The target is an EndoU domain-containing protein from Tessaracoccus defluvii.

Target sequence: MRGLGQGVVSDSRAPETQTGGAGNGKKPPGRFDLAEMDFPEEYPPLPDGWRVPFAPRDRPRPSDEDRARVLAKHRRGANAPMKTMFPEGWSDDDIMTAIDMAGADPAVVSRSGDKLTFDREVGGELVRVHIRLDQDPPIFWTAYPPNGKLAP

Starting minibinder: MEAEKLLKRFADFLKEKAKDEEDIFEAEDVLLSKVNELFGKDSEEARLARKFIRKVERYSEENGGGLTEFAKEAFKDFLKTFKKILEKLNQ

Predicted structure:
């Protein structure tokens, strides 16, 4: 049982400090269990001072139905109309890991009405997560790679 | 991808494939991403795309339905202006 991950290597933030791998399809850095990663305790505030109404630890997570819907639209080979696909070589679990990383530690937080958006590059791919604020508690809405390869 | 093909695919998507607001918001981001790629993020074309997206999002914030129908009409106006910009560039 050697999968402790040691927590102390908590430094496993995605390579935000990289020079931007230009969306070249690198897999998310998933060598560690996400539960053992050291995520921020609070989201950054928006410029107008508004704060996300939950902590990263308490973030809305995709349900099984959300997972299936997101993967059906955005896995490589999905061919959904006007949808982008995550990088070739990313497994379903790689995709869901990248989405979870973007939700836990976004580089950019923005809001449009009841749509909360988290953006983060993971493995050089921009990952965008939408959360619905018109529910109490807020719920996961969807996630996708806006700059990904457009389905045929 | 040529701009004209992209715009036709988006129009056809709104007309025939869009299921809900989620689909529309995702497709808008794709539209903007590809316009930025083709013309640059500071281009008049990119500014027009952002204006279109803002109109659609504002409608959604203010209304409880009808987004697909609104987006179709707003995109027609977008197309007219977009084509004029392209015609000026080809002079």
């Amino acid at each position: 049982m050697r999968g402790l991950g040691q927590g102390v290597v908590s430094d496993s933030r995605a390579p935000e400090t990289q020079t931007g791998g230009a969306g070249n399809g690198k897999k998310p850095p998933g060598r560690f269990d996400l539960a053992e990663m050291d995520f921020p305790e609070e989201y950054p505030p928006l410029p107008d001072g508004w704060r996300v109404p939950f902590a990263p630890r308490d973030r809305p997570r995709p349900s099984d139905e959300d997972r299936a819907r997101v993967l059906a639209k955005h896995r490589r080979g999905a061919n959904a109309p006007m949808k982008t696909m995550f990088p070739e070589g990313w497994s379903d679990d790689d995709i869901m890991t990248a989405i979870d990383m973007a939700g836990a530690d976004p580089a950019v937080v923005s809001r449009s009405g009841d749509k909360l958006t988290f953006d983060r590059e993971v493995g050089g791919e921009l990952v965008r997560v939408h959360i619905r604020l018109d529910q109490d508690p807020p719920i996961f809405w969807t996630a996708y790679p806006p700059n990904g390869k457009l389905a045929p | 991808m040529e701009a004209e093909k992209l715009l036709k695919r988006f129009a056809d998507f709104l007309k025939e494939k869009a299921k809900d607001e989620e689909d529309i918001f995702e497709a808008e981001d794709v539209l903007l991403s590809k316009v930025n790629e083709l013309f640059g993020k500071d281009s008049e074309e990119a500014r027009l795309a952002r204006k279109f997206i803002r109109k659609v999002e504002r409608y959604s914030e203010e209304n409880g339905g009808g987004l697909t129908e609104f987006a179709k009409e707003a995109f027609k106006d977008f197309l007219k202006t977009f084509k004029k910009i392209l015609e000026k560039l080809n002079q």

All the structures and binding outcomes here were predicted by computation, and none was measured.

The first round changed the binder's E to Q at position 57. My read on the prediction: probably no real difference in affinity. E57, in helix 3, had a hydrogen bond to the target's S112 and a salt bridge to its K115. Glutamine kept only the hydrogen bond, suggesting that the charge was dispensable. The starting sequence remained the working design.

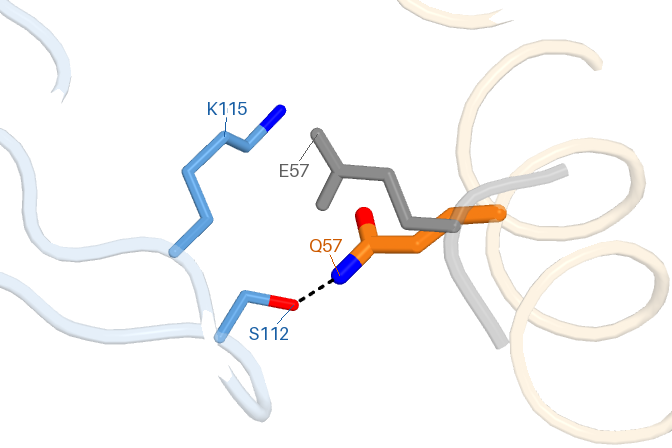
E to Q at binder position 57 beside the target's S112 and K115, with the old side chain gray, the new one orange and target residues blue. Here and below, any dashes link polar atoms that lie close in one sampled model; the discussion ignores those that don't recur across predictions.

Round 2 was E to D at position 61, and the predicted hold on the target was looser. E61, also in helix 3, had rested against the target's S112 and G113, hydrogen bonding to the serine and to the glycine backbone. Aspartate, with the same charge but one carbon fewer, made no lasting contact, probably for lack of reach. E61 stayed.

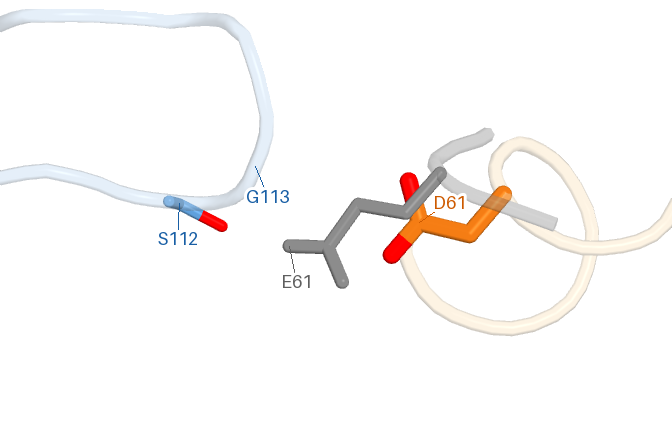
E to D at binder position 61, with the target's S112 and G113.

With F to Q at position 25, modelled association was disfavored relative to the working design. The helix 2 phenylalanine had leaned on the target's W141, whereas glutamine only grazed its K115. The binder's E22 also lost both its salt bridges. A ring may suit this surface better than an amide, though the W141 contact had also vanished in round 1 at no evident cost. The change was dropped.

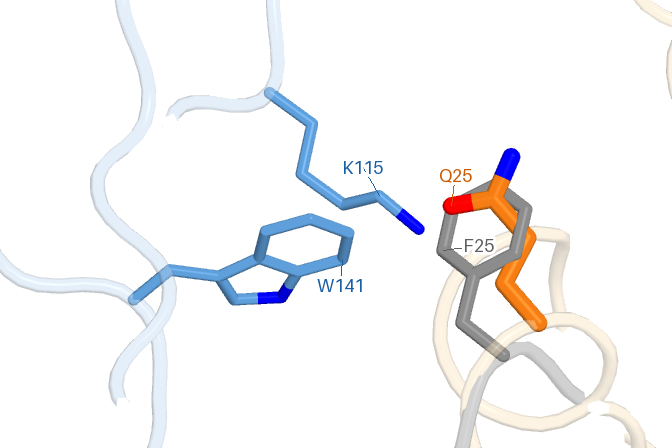
F to Q at binder position 25, with the target's K115 and W141.

Next came E to Y at position 61, which I read as a probable loss in predicted affinity. Tyrosine still touched the target's G113 but made neither of glutamate's hydrogen bonds. Taken with the aspartate result, this suggested that the site wanted a flexible polar group of the right length. E61 was retained.

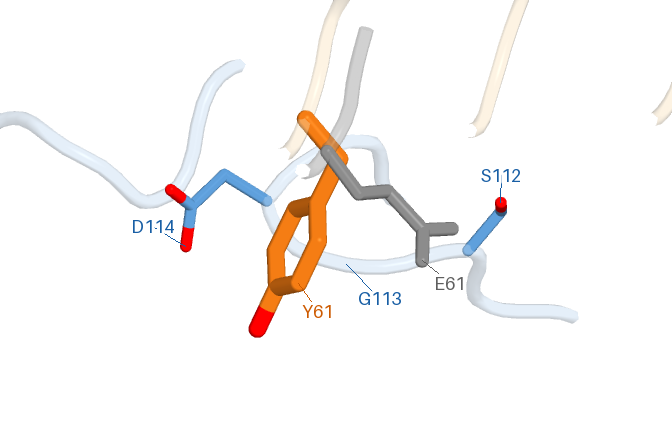
E to Y at binder position 61, with the target's S112, G113 and D114.

Round 5 changed K to A at position 17, and the computed hold was much looser. K17, in helix 1, had lain against the target's P81. The alanine variant could not be placed reliably on the target, so there were no new contacts to compare, and the lysine stayed.

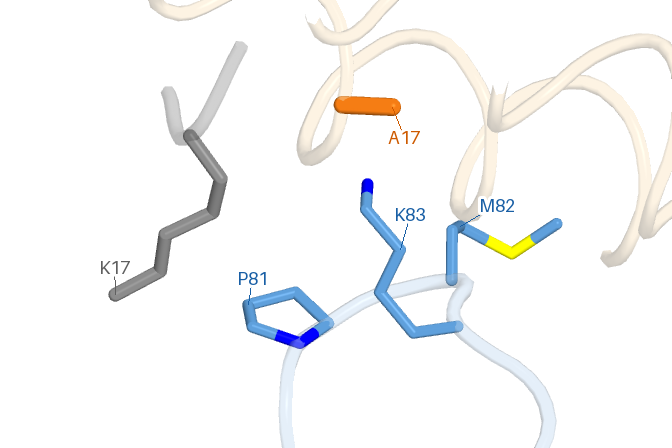
K to A at binder position 17, laid onto the earlier design's pose, with the target's P81, M82 and K83.

For K to I at position 17, predicted association was strongly disfavored. Isoleucine still met the target's P81, while the binder's D23 gained a salt bridge to the target's K73 and its E26 stopped leaning on the target's K83. Those small shifts did not explain so large a drop. The change was discarded.

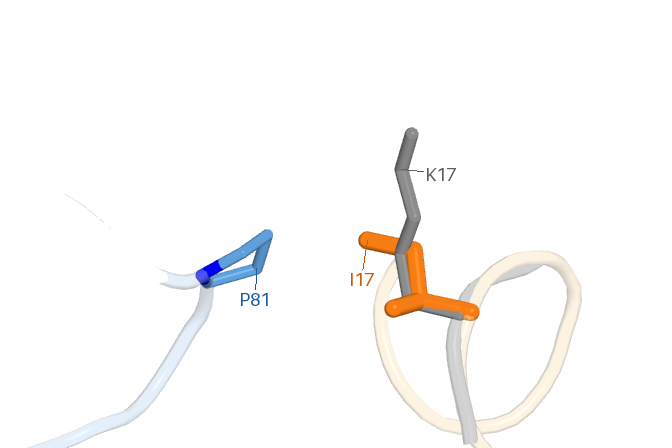
K to I at binder position 17, with the target's P81.

My read on round 7, D to F at position 29: probably a large loss in modelled affinity. D29, in helix 2, had formed a salt bridge with the target's R128 and both touched and hydrogen bonded to its Y144. The variant gave no trustworthy complex. Phenylalanine could replace neither polar interaction, which plausibly accounted for the loss, and D29 stayed.

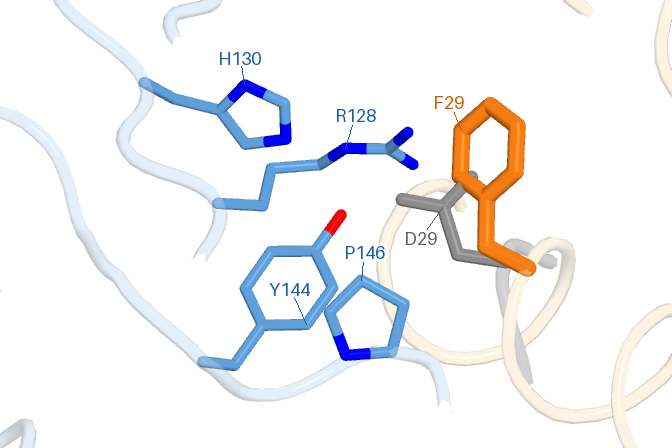
D to F at binder position 29, with the target's R128, H130, Y144 and P146.

Round 8 was E to S at position 57, and the predicted grip was looser. Serine kept up no contact with the target's S112 or K115, and the binder's E61 lost its hydrogen bond to S112 too. Since glutamine had been tolerated, length seemed to matter more than charge. The working design kept E57.

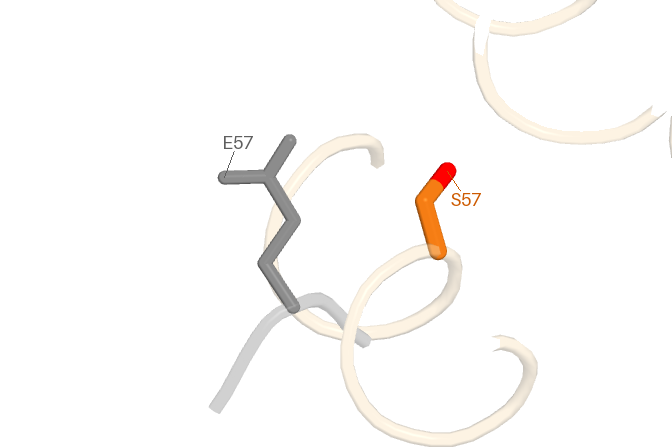
E to S at binder position 57, with the old binder laid onto the new pose and no target residue near enough to draw.

With D to G at position 23, computed association fell far behind the working design. D23, in helix 2, had paired with the target's K83 in a salt bridge, and the glycine variant had no dependable placement. Glycine removes the charge and tends to destabilize helices, so either could have been responsible. It was not kept.

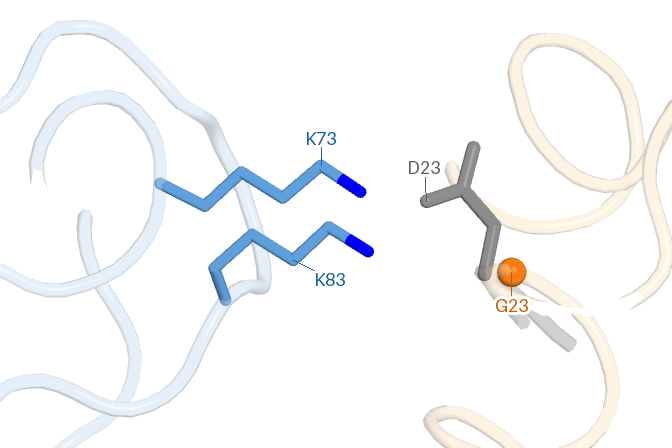
D to G at binder position 23, with the target's K73 and K83.

Round 10 changed K to D at position 17, with probably no real difference in predicted affinity. Aspartate touched the target's P81 just as lysine had. Positive charge was evidently unnecessary, and isoleucine had shown that touching P81 was not enough. Both tolerated residues were charged, so polarity may have mattered, though the contacts could not confirm that. K17 stayed.

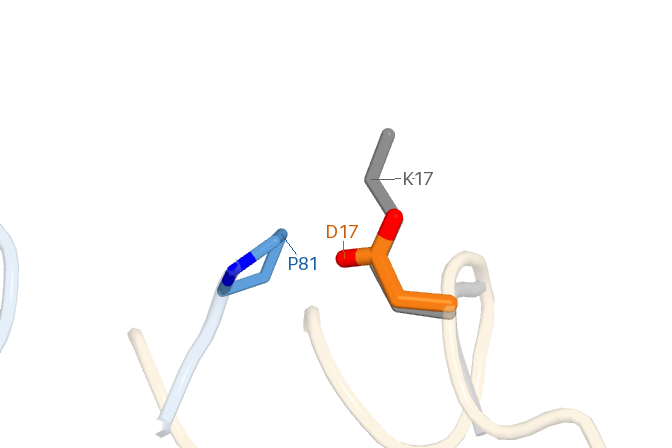
K to D at binder position 17, with the target's P81.

Then came E to A at position 22, and the modelled hold was tighter. This helix 2 glutamate had made salt bridges to the target's R69 and K73, touched its W141 and T142, and hydrogen bonded to T142. Alanine kept only the W141 contact, but the binder's E21 now reached W141 too, and its D23 picked up K73. Perhaps a small nonpolar residue sat more comfortably against the tryptophan while a neighbor took over the charge pairing. This became the working design.

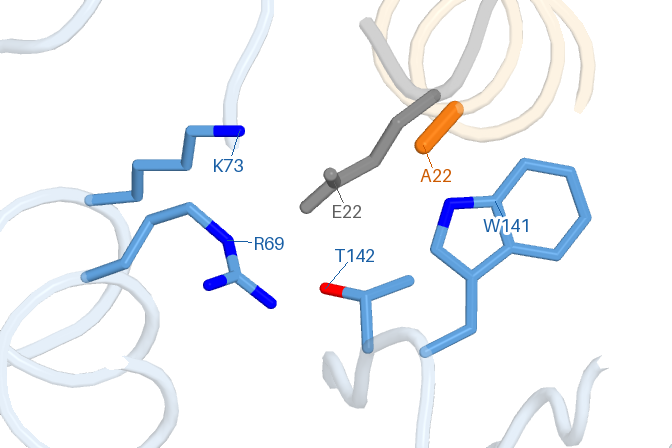
E to A at binder position 22, with the target's R69, K73, W141 and T142.

Round 12 combined E to D at position 21 with V to T at position 56, and predicted association was favored over the working design. Position 21, in helix 2, touched the target's W141 before and after, while position 56, in helix 3, had no persistent target contact either way. The binder's A22 gained contact with the target's T142, and its D23 traded the salt bridge to the target's K83 for a backbone hydrogen bond. The contacts gave no clear explanation, and neither change could be credited alone. Both were carried forward.

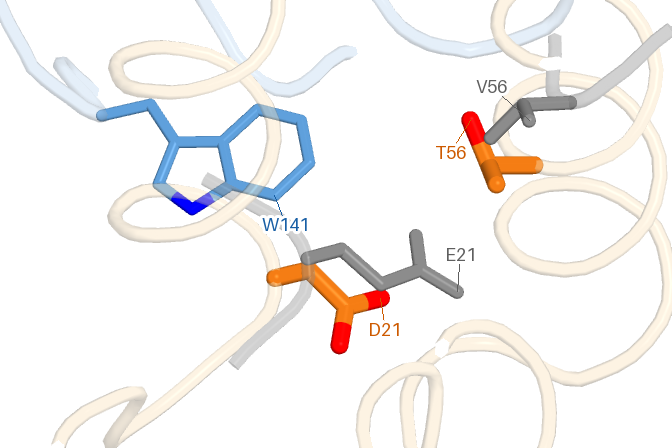
E to D at binder position 21 and V to T at position 56, with the target's W141.

My read on F to Q at position 10 together with D to A at position 23: probably a large loss in computed affinity. The binder's F10, in helix 1, had rested on the target's M82, and its D23 had engaged the target's K73 and K83. No credible complex emerged. Losing either the hydrophobic contact or the acid could have hurt, and both changes were dropped.

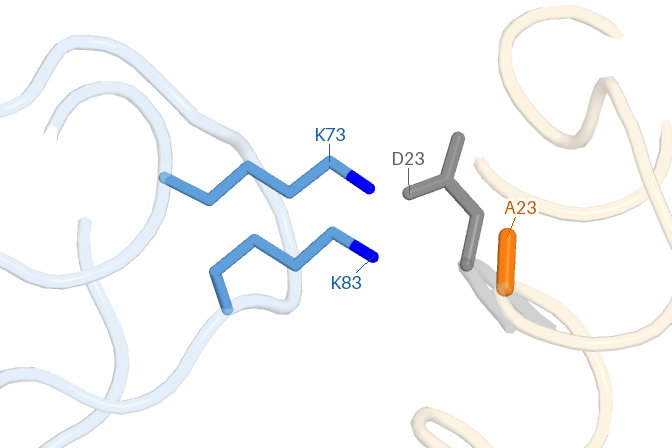
D to A at binder position 23, with the target's K73 and K83.

Round 14 paired F to A at position 13 with E to L at position 26, and the predicted hold was far looser. F13, in helix 1, had covered the target's P81 and M82. E26, in helix 2, had salt bridges to the target's K73 and K83 and hydrogen bonds to its H74 and T142. The variant's position on the target was too uncertain to interpret. Leucine could make none of those polar bonds, but the missing ring might have mattered as much. Neither change was kept.

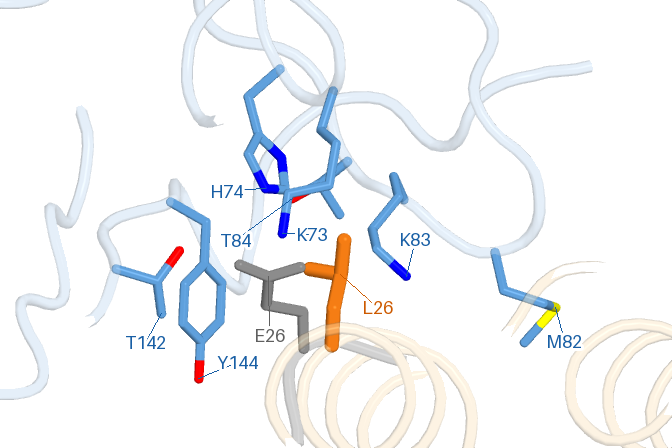
E to L at binder position 26, laid onto the earlier design's pose, with the target's K73, H74, M82, K83, T84, T142 and Y144.

For V to Y at position 30, modelled association was heavily disfavored. This helix 2 valine had touched the target's M82 and L150. Tyrosine added contacts with the target's K83 and T84 and a hydrogen bond to its A151 backbone, while the binder's R9 lost its own bond to that backbone. Despite the extra contacts, the ring may have been too bulky for the space. The working design was unchanged.

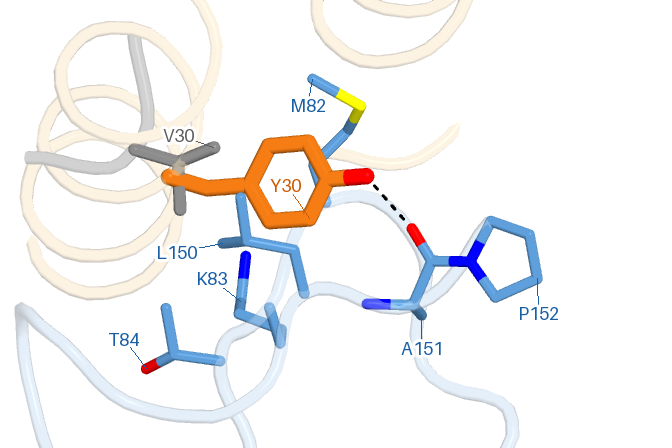
V to Y at binder position 30, with the target's M82, K83, T84, L150, A151 and P152.

Round 16 was V to A at position 30, which I read as a probable gain in predicted affinity. Alanine touched only the target's M82. However, the binder's L6 now reached M82 as well, and its F13 and D23 gained a contact and a salt bridge, respectively, with the target's K83. Hydrogen bonds from the binder's E26 and E57 were lost. Consistent with the tyrosine result, less bulk may have let this target loop settle against the binder. A30 entered the working design.

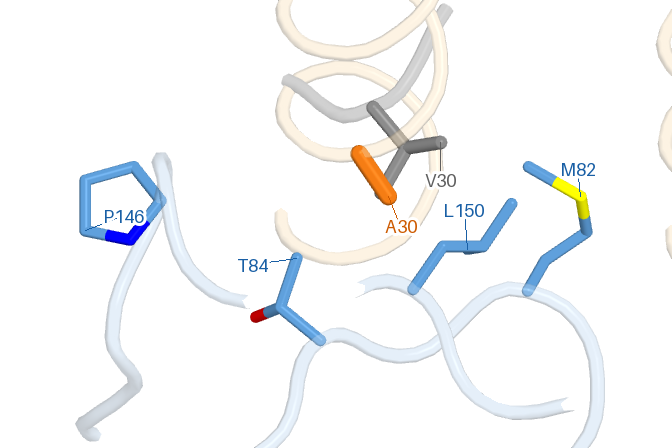
V to A at binder position 30, with the target's M82, T84, P146 and L150.

Round 17 combined F to L at position 13 with A to F at position 27, and the computed grip was much looser. F13 had spanned the target's P81, M82 and K83, but leucine reached only M82. A27, in helix 2, had just brushed M82 and K83, and phenylalanine found no stable contact. The binder's L6 and K17 also came off that loop. The smaller residue at 13, the larger one at 27, or both may have disturbed the fit, and the pair was discarded.

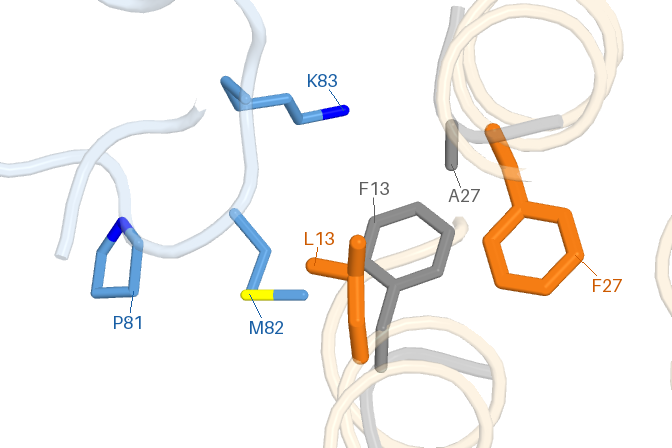
F to L at binder position 13 and A to F at position 27, with the target's P81, M82 and K83.

The best design was the one from round 16, carrying E to D at position 21, E to A at position 22, V to A at position 30 and V to T at position 56. Its interface was modelled with confidence, and it was predicted to bind far better than the start.

Final sequence: MEAEKLLKRFADFLKEKAKDDADIFEAEDALLSKVNELFGKDSEEARLARKFIRKTERYSEENGGGLTEFAKEAFKDFLKTFKKILEKLNQ

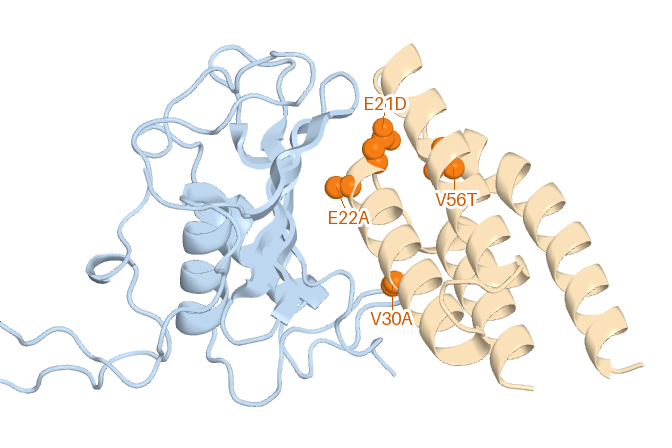
The final complex, with the target pale blue, the binder pale orange and the side chains that differ from the start as orange spheres.

For this target, the predictions favored acids at binder positions 23, 26 and 29: D23 and E26 for the target's K73 and K83, and D29 for its R128 and Y144. They also favored keeping the binder's F10 and F13 against the target loop around M82, and its F25 beside the target's W141. The case for positions 10, 13 and 26 was less direct, since they were only changed in pairs.

Alanine was preferred at binder positions 22 and 30, facing the target's W141 and M82. Near the target's S112 and G113, long polar side chains did best, with E or Q at binder position 57 and E at 61. Position 17, by the target's P81, accepted K or D. The predictions argued against A or I at 17, glycine at 23, glutamine at 25, shorter side chains at 57 or 61, and the aromatic rings tried at 29, 30 and 61.